# Designing a minibinder for an Evansella DUF4245 protein

A surface that mixes charged and nonpolar side chains poses a problem of registration. A binder must cover the greasy patches while placing a partner beside each polar group it takes away from water. The strands and loops of the target, a DUF4245 domain-containing protein from Evansella, offer such a surface.

Target sequence: MTFNQAVRELPFPVLLPDDLPEGWEIAETVYDEELLVVSYDTGDGGRIELVQDQNIQGLELYTLRNYIISGSTSQDLIESGITIQEFSDFIGELISFDEPVPTIQYTFVKKKNLFGSLENIPVYQVIGKEATLGDIRKFTERLEAVPQ

Starting binder, 85 residues: HLYIPKPIRKYYLPGIHPRVYEFKDGSLIINGDRFEPTKEDREEFLKEVRKLYKLVKKGKDKSKEGRKIAKRILKIAKRFYKKYR

Here is the predicted structure of the unmutated complex.
């Protein structure tokens, strides 16, 4: 099975970057019938992982919707060190931690999907290891739905 | 790029370790890094991961209890980085 065939058979809308920033390369791919993880080396020693899986949980969808509507956030998120971050058409929860490996994690949805049923909307994740927030933004803003 | 076997279990943990995949051959992917731990080390780690995952399902993962379990998971993961990487 080729990579393109695997993408076409996944049961959720698949995102991939239109292009890569200069010097970035695909490093590793994990595929299973319900899971796609593509890892990229940044040109300066970092790594970005794009995780797409039907079962990503823990995202506070009502909080994200309320943030778009009114700018309100959640005290629980603040106390957990989680911030709400928008990149282009996406909104999500961003957290950073230094151990065991310096990591920035962005778990997100398309903004428009927050204004219908919140059951079964696609959730995506970008994880930067030894990468900057700018790397996360630059990568995430390149994501587009691919033909399936 | 190489084909990777299908995980048999997936754990989505909020915060520091959002993602653990368990494979049939005993290997793990922990937040994107692959480990091949001994059976004993694997079971110690997964015991704590399952505890936290149950709290995630109840919406209690950010509680004092949940944060305490997350710290233990971090401690074990840190040991895996020293031992297996």
């Amino acid at each position: 099975m080729t990579f393109n065939q695997a993408v076409r058979e996944l049961p959720f809308p698949v995102l991939l970057p239109d292009d890569l920033p200069e010097g970035w390369e695909i490093a590793e791919t994990v595929y299973d019938e319900e899971l796609l993880v593509v890892s990229y080396d940044t040109g300066d020693g970092g790594r970005i992982e794009l995780v797409q899986d039907q079962n990503i949980q823990g995202l506070e969808l009502y909080t994200l919707r309320n943030y778009i509507i009114s700018g309100s956030t959640s005290q629980d998120l603040i106390e957990s060190g989680i911030t709400i971050q928008e990149f282009s058409d996406f909104i999500g929860e961003l957290i950073s931690f230094d151990e065991p490996v310096p990591t920035i994690q962005y778990t997100f949805v398309k903004k428009k999907n927050l204004f219908g049923s919140l059951e079964n909307i696609p959730v995506y994740q970008v994880i930067g290891k030894e990468a900057t927030l700018g790397d996360i933004r630059k990568f995430t803003e390149r994501l587009e739905a691919v033909p399936q | 790029h190489l084909y990777i076997p299908k995980p048999i279990r997936k754990y989505y943990l909020p915060g520091i370790h959002p993602r653990v995949y368990e494979f049939k051959d005993g290997s793990l992917i922990i937040n994107g890094d692959r480990f091949e731990p001994t059976k004993e080390d694997r079971e110690e780690f997964l015991k704590e991961v399952r505890k936290l995952y149950k709290l995630v399902k109840k919406g209690k993962d950010k509680s004092k209890e949940g944060r305490k379990i997350a710290k233990r998971i971090l401690k074990i993961a840190k040991r895996f980085y020293k031992k297996y990487r």

All structures and outcomes here are computed, and none has been tested by experiment. Each candidate is made from, and compared with, the best design so far, called the template. Mutations are always in the binder.

## The binder's strands and amino-terminal loop

The starting design has no reliably predicted position on the target, so its residues have no contacts to assign. The first candidate, Lys10→Gln + Pro18→Phe + Asn31→Leu + Leu74→Asp, is predicted to destabilize the complex. It too lacks a dependable pose, leaving the loss unexplained.

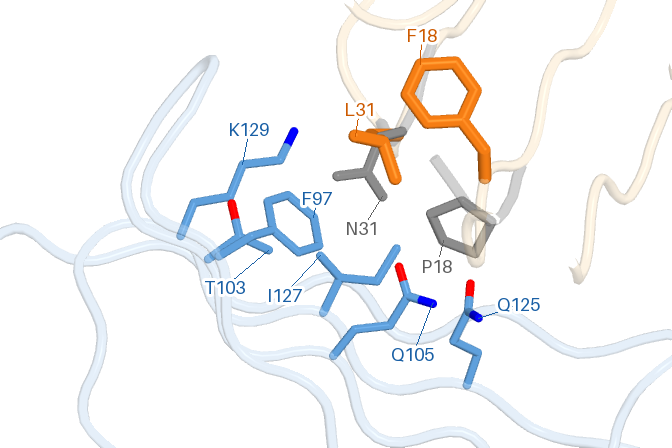
Asn31→Leu and Pro18→Phe near target Phe97, Gln105, Gln125 and Lys129, with old side chains gray, new ones orange and target residues blue. Dashes in these pictures mark polar contacts in a single prediction; the text counts only contacts that most of the models share.

Gly15→Ser adds a small polar side chain to a loop. Predicted binding is about the same, and the binder's placement remains uncertain.

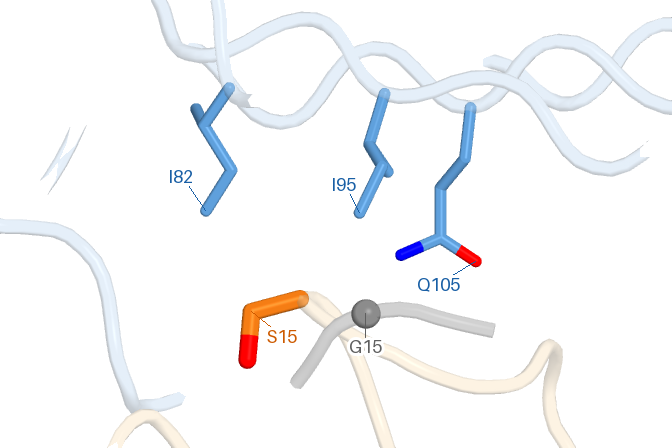
Gly15→Ser with target Ile82, Ile95 and Gln105.

Leu2→Phe puts an aromatic ring near the amino terminus. The predicted effect is neutral, again without a settled pose.

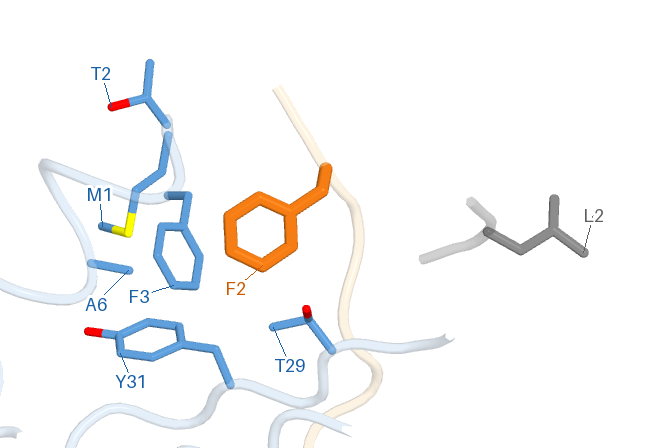
Leu2→Phe with target Met1, Phe3, Thr29 and Tyr31, the old binder superimposed on the new pose.

Tyr12→Lys + Gly15→Tyr + Ile30→Glu + Gly32→Asn alters two strands and two loop glycines. The result is a predicted loss, with no trustworthy contacts to account for it. The starting design remains the template.

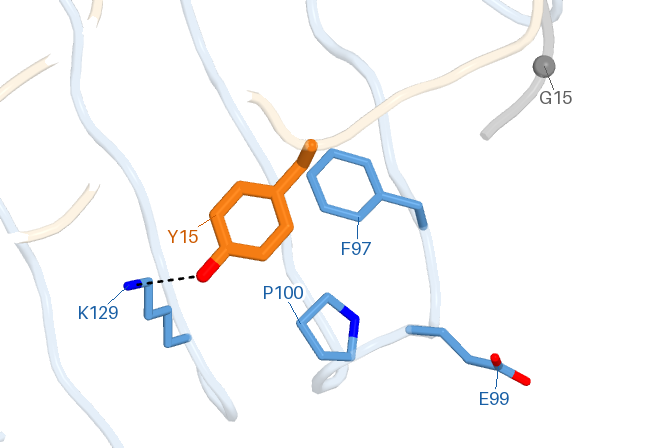
Gly15→Tyr with target Phe97, Glu99, Pro100 and Lys129, the old binder superimposed on the new pose.

Ile4→Ser replaces a branched hydrocarbon in the amino-terminal loop with a small alcohol. This is predicted to stabilize the complex greatly, and the candidate becomes the template. A defined pose appears, with Ser4 hydrogen-bonded to the backbone of target Thr29. The hydroxyl may help align the loop with that strand.

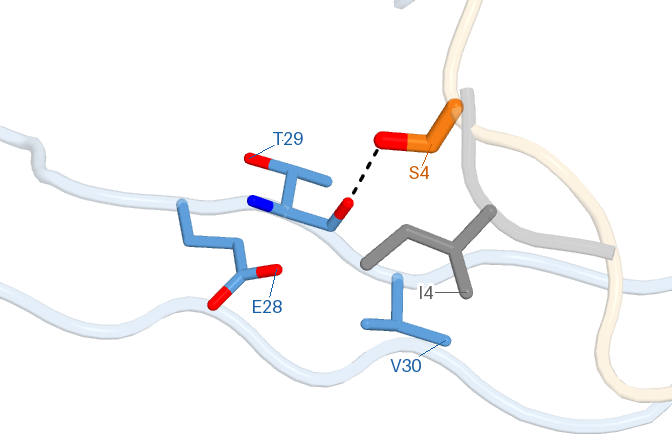
Ile4→Ser with target Glu28, Thr29 and Val30.

## Contacts across the target's strands

Ser4→Ile + His17→Phe + Pro18→Leu removes that hydroxyl, a histidine with no stable contact, and a proline that grazes target Gln105 and Gln125. Predicted binding is weaker. Ile4 rests on target Tyr31, Phe17 covers target Ile95, Phe97 and Gln105, and Leu18 makes no lasting contact. Despite other new contacts, binder Lys10 leaves target Leu35 and binder Ile16 leaves target Phe97. The added packing perhaps fails to repay these losses and the missing hydrogen bond, though a pose survives without serine.

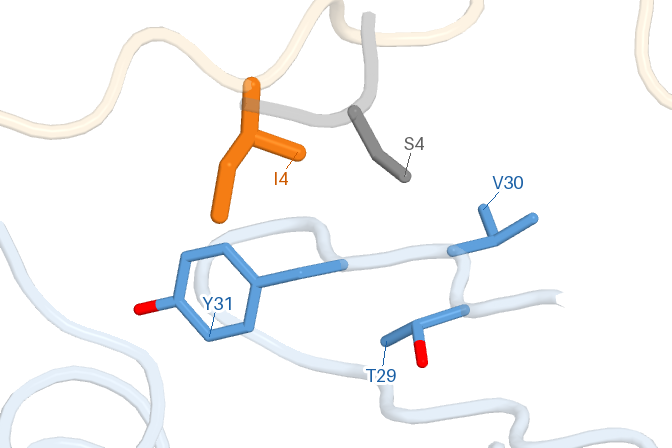
Ser4→Ile with target Thr29, Val30 and Tyr31.

Next comes Lys6→Glu + Tyr12→Glu + Asp33→Ser + Tyr81→Glu. In the template, Lys6 lies against target Asp32 and pairs with target Glu33, while Tyr12 hydrogen-bonds to target Asp53 and packs against it and Asn55. Binder Asp33 forms a salt bridge with target Lys129, and Tyr81 covers target Pro100 and Val101. The predicted loss is large, and no reliable pose remains. New carboxylates facing acidic residues probably repel, but the mutations cannot be judged separately.

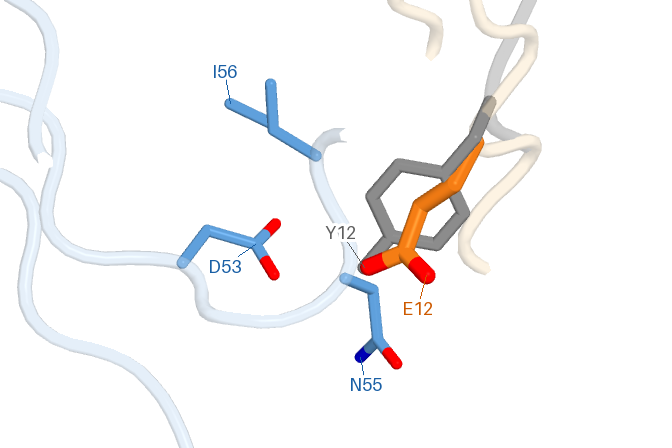
Tyr12→Glu with target Asp53, Asn55 and Ile56, the candidate superimposed on the template's pose.

Pro5→Leu changes a loop residue that has no persistent contact in this template. Predicted binding hardly moves. The leucine only brushes target Val30, presumably burying too little surface to matter.

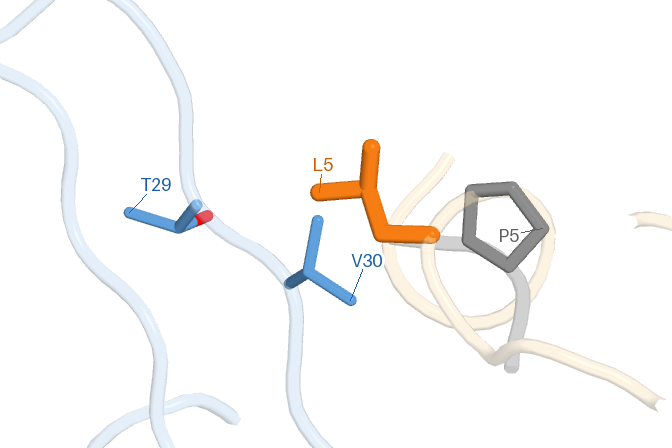
Pro5→Leu with target Thr29 and Val30.

## The margins of the interface

In Leu2→Tyr + Tyr3→Lys + His17→Arg + Pro18→Leu, the old contacts are faint: Leu2 skims target Met1 and Thr29, Pro18 skims target Gln105 and Gln125, and the others touch nothing consistently. The predicted effect is positive, and all four mutations are carried forward. Of the new residues only Arg17 engages the target, packing on Ile95. Meanwhile binder Ile16 leaves target Phe97, and binder Lys78 loses its salt bridge to target Glu99. Added positive charge may suit this acidic target, but no single mutation can take the credit.

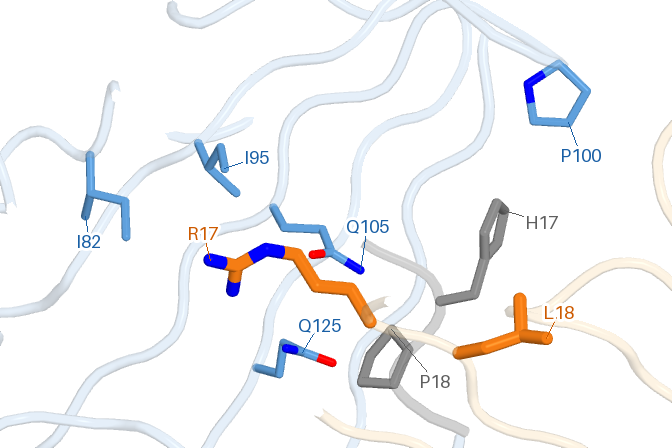
His17→Arg and Pro18→Leu with target Ile82, Ile95, Pro100, Gln105 and Gln125.

Tyr2→Ser + Ile16→Leu + Tyr53→Gln changes residues with no steady hold on the target. Predicted binding is stronger, making this the new template. The replacements also stay clear, but binder Pro14 now packs against target Gln57. The benefit is probably indirect, perhaps through a shift in the loop holding positions 14 and 16.

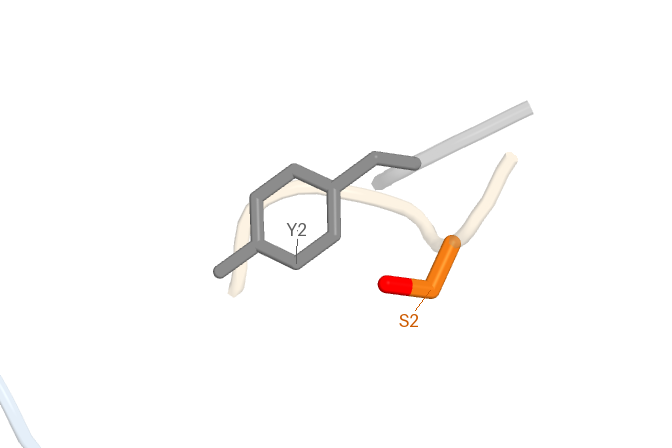
Tyr2→Ser, with no target residue near enough to be drawn.

## Around target Lys129 and Ile95

Asp33→Glu lengthens the binder side chain that lies against target Lys129 and pairs with its charge. This single mutation is predicted to destabilize the complex severely, and the pose becomes uncertain. Since charge is conserved, geometry is the likely cause: an extra methylene may misplace the carboxylate or disturb the binder's local structure.

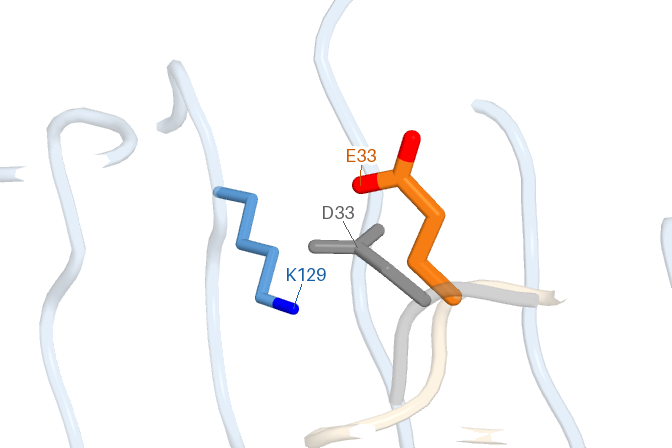
Asp33→Glu with target Lys129, the candidate superimposed on the template's pose.

Pro5→Tyr + Arg17→Leu + Gly32→Asn involves three parts of the interface. Pro5 now packs on target Tyr31 and shares a backbone hydrogen bond with it, Arg17 rests on target Ile95, and Gly32 lightly touches target Glu49 and Lys129. The predicted effect is strongly negative. Asn32 packs against both and hydrogen-bonds to Lys129, but Tyr5 and Leu17 make only glancing contacts. Binder Asn31 loses its backbone hydrogen bond to target Lys129, and binder Pro14 and Tyr81 slip off target Gln57 and Val101, respectively. The new bond seems to come at the expense of the wider fit.

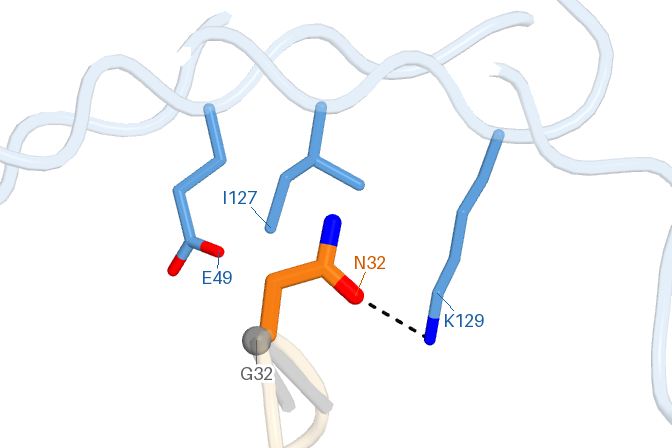
Gly32→Asn with target Glu49, Ile127 and Lys129.

Arg17→Ile changes only the residue lying on target Ile95. Predicted binding is essentially unchanged, so the template stays. Isoleucine merely grazes target Ile95 and Gln105, suggesting that neither the arginine's packing nor its charge is critical.

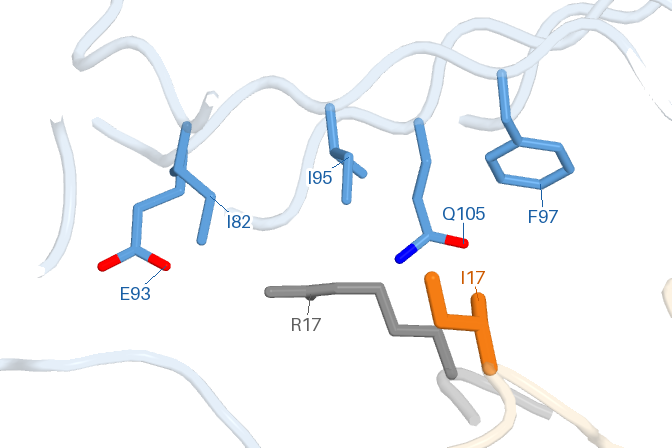
Arg17→Ile with target Ile82, Glu93, Ile95, Phe97 and Gln105.

## The nonpolar patch and its acidic neighbors

Consider Pro5→Ile + Tyr21→Arg + Ile29→Leu + Tyr81→Lys. Tyr21 covers target Val30, Leu35 and Val37 while hydrogen-bonding to target Asp53. Ile29 just reaches target Glu28 and Val30, Pro5 holds target Tyr31, and Tyr81 covers target Pro100 and Val101. A large predicted loss follows, with no dependable pose. Charged groups are plausibly poor substitutes for rings on nonpolar surfaces, although neither swap is tested alone.

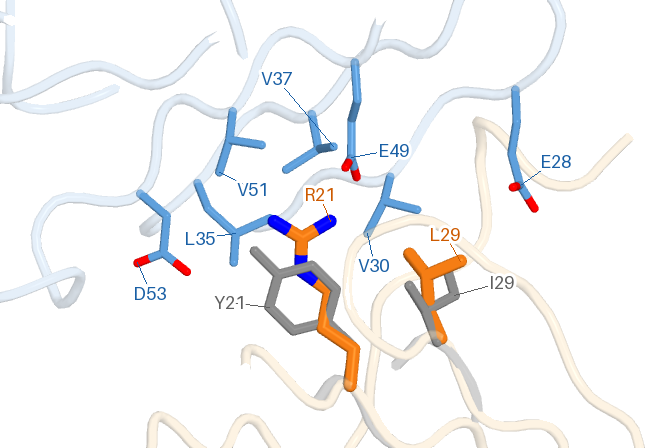
Tyr21→Arg and Ile29→Leu with target Val30, Leu35, Val37 and Asp53, the candidate superimposed on the template's pose.

Pro5→Ala + Tyr21→Phe + Lys60→Asp + Lys64→Arg trims the same proline and tyrosine and changes two lysines with no regular target contact. Predicted binding is much weaker. Ala5 keeps its hold on target Tyr31, and Phe21 still covers the patch, but the hydrogen bond to target Asp53 is gone, as is binder Pro14's contact with target Gln57. The missing hydroxyl is a likely contributor, though the other mutations may share the cost.

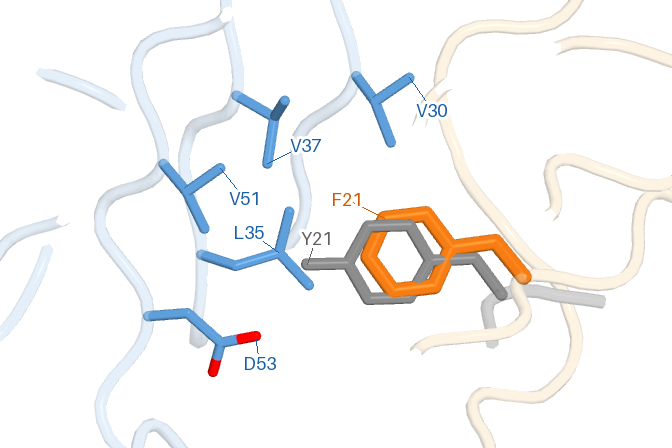
Tyr21→Phe with target Val30, Leu35, Val37, Val51 and Asp53.

Arg19→Gln + Lys24→Ser + Asp33→Glu + Ile76→Leu alters two salt bridges. Arg19 pairs with target Glu49 and packs on target Val51, Asp33 pairs with target Lys129, and the other two lack steady contacts. The complex is predicted to be greatly destabilized, and its pose is no longer defined. Asp33→Glu does this alone, so little can be inferred about the rest.

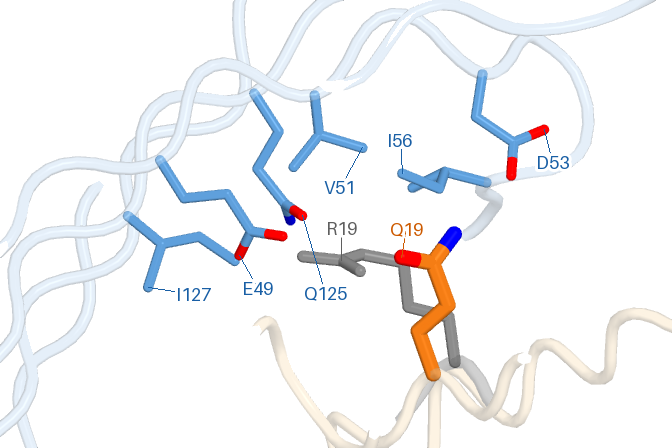
Arg19→Gln with target Glu49, Val51 and Asp53, the candidate superimposed on the template's pose.

Pro5→Ala + Arg19→Gln + Lys54→Glu changes the residues on target Tyr31 and Glu49, along with a helix lysine that has no stable contact. The predicted effect is negative. Gln19 gives up the salt bridge, instead packing on target Ile56 and hydrogen-bonding to target Gln125, while Ala5 only brushes target Val30 and Tyr31. Binder Arg17 gains polar contacts with target Gly58 and Glu93, but binder Pro7 shifts from target Val30 to Leu35, and binder Tyr21 leaves target Val30 and Val37. This rearrangement suggests that Arg19, Pro5 or both help keep the patch covered.

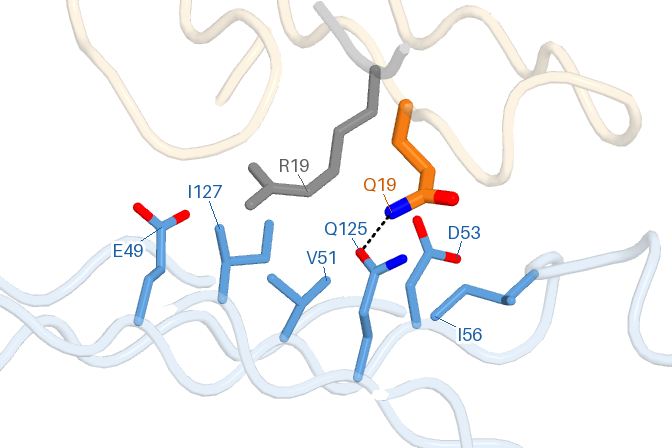
Arg19→Gln with target Glu49, Val51, Ile56 and Gln125.

## Peripheral and central positions

His1→Met + Arg17→Ile + Ala77→Leu replaces the arginine on target Ile95 and two residues without lasting contacts. There is no appreciable predicted gain or loss. Ile17 again skims target Ile95 and Gln105, and the others remain unengaged, consistent with tolerant positions.

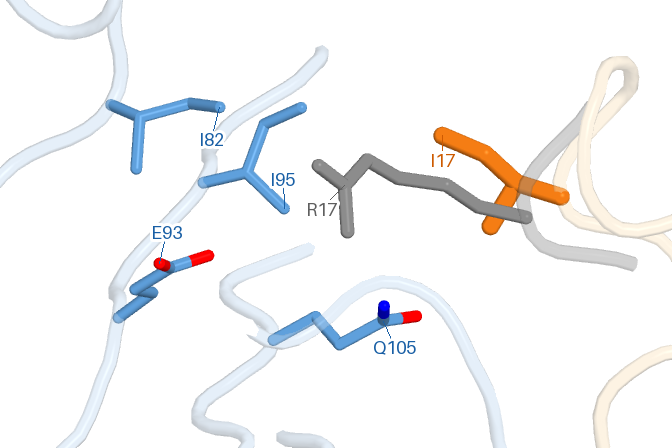
Arg17→Ile with target Ile82, Glu93, Ile95 and Gln105.

Pro5→His + Tyr12→His + Ile29→Asp + Asp33→Asn changes the partners of target Tyr31, Asp53 and Lys129, plus the isoleucine beside target Glu28 and Val30. Predicted binding is far weaker, and no credible pose emerges. Asparagine cannot form the salt bridge, and Asp29 may repel target Glu28, but the individual costs are unknown.

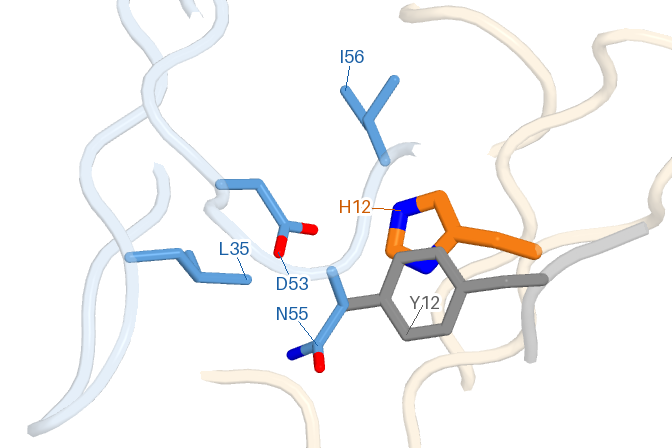
Tyr12→His with target Leu35, Asp53, Asn55 and Ile56, the candidate superimposed on the template's pose.

## What this target asks of a binder

The best design is the template carrying Leu2→Ser + Tyr3→Lys + Ile4→Ser + Ile16→Leu + His17→Arg + Pro18→Leu + Tyr53→Gln. Its interface is confidently modelled, and predicted binding is far stronger than at the start.

Final sequence: HSKSPKPIRKYYLPGLRLRVYEFKDGSLIINGDRFEPTKEDREEFLKEVRKLQKLVKKGKDKSKEGRKIAKRILKIAKRFYKKYR

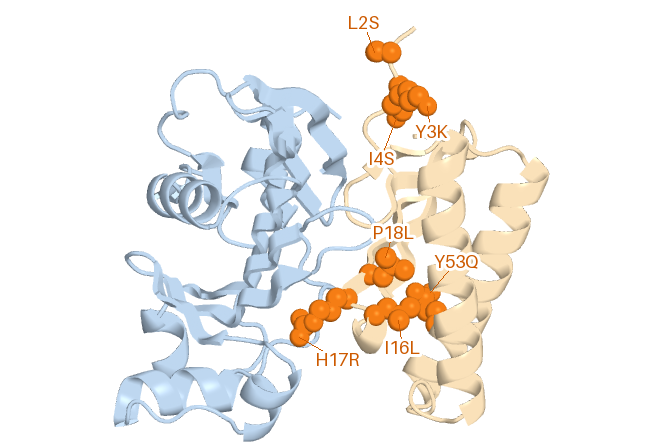
The final complex, with the target pale blue, the binder pale orange and side chains that differ from the start as orange spheres.

The predictions favor nonpolar cover with precisely placed polar groups. Binder Tyr21 spans target Val30, Leu35 and Val37, helped by binder Pro7 and Phe23 on Val30. Binder Tyr12 and Tyr21 both hydrogen-bond to target Asp53, and binder Tyr81 covers target Pro100 and Val101. Binder Pro5 meets target Tyr31 backbone to backbone. Serine is favored over isoleucine at binder position 4, although its early hydrogen bond is not among the final contacts.

Around this center, the models favor complementary charges: binder Lys6 with target Glu33, Lys10 with target Asp32 and Glu34, Arg19 with target Glu49, and Arg34 with target Glu28. Target Lys129 calls for aspartate at binder position 33, where even glutamate brings a large predicted loss. Binder position 17 accepts arginine or isoleucine.

Although the evidence comes from combined mutations, the predictions argue against placing acids opposite the target's acids, replacing the interface tyrosines, or gaining one local contact at the cost of the surrounding fit.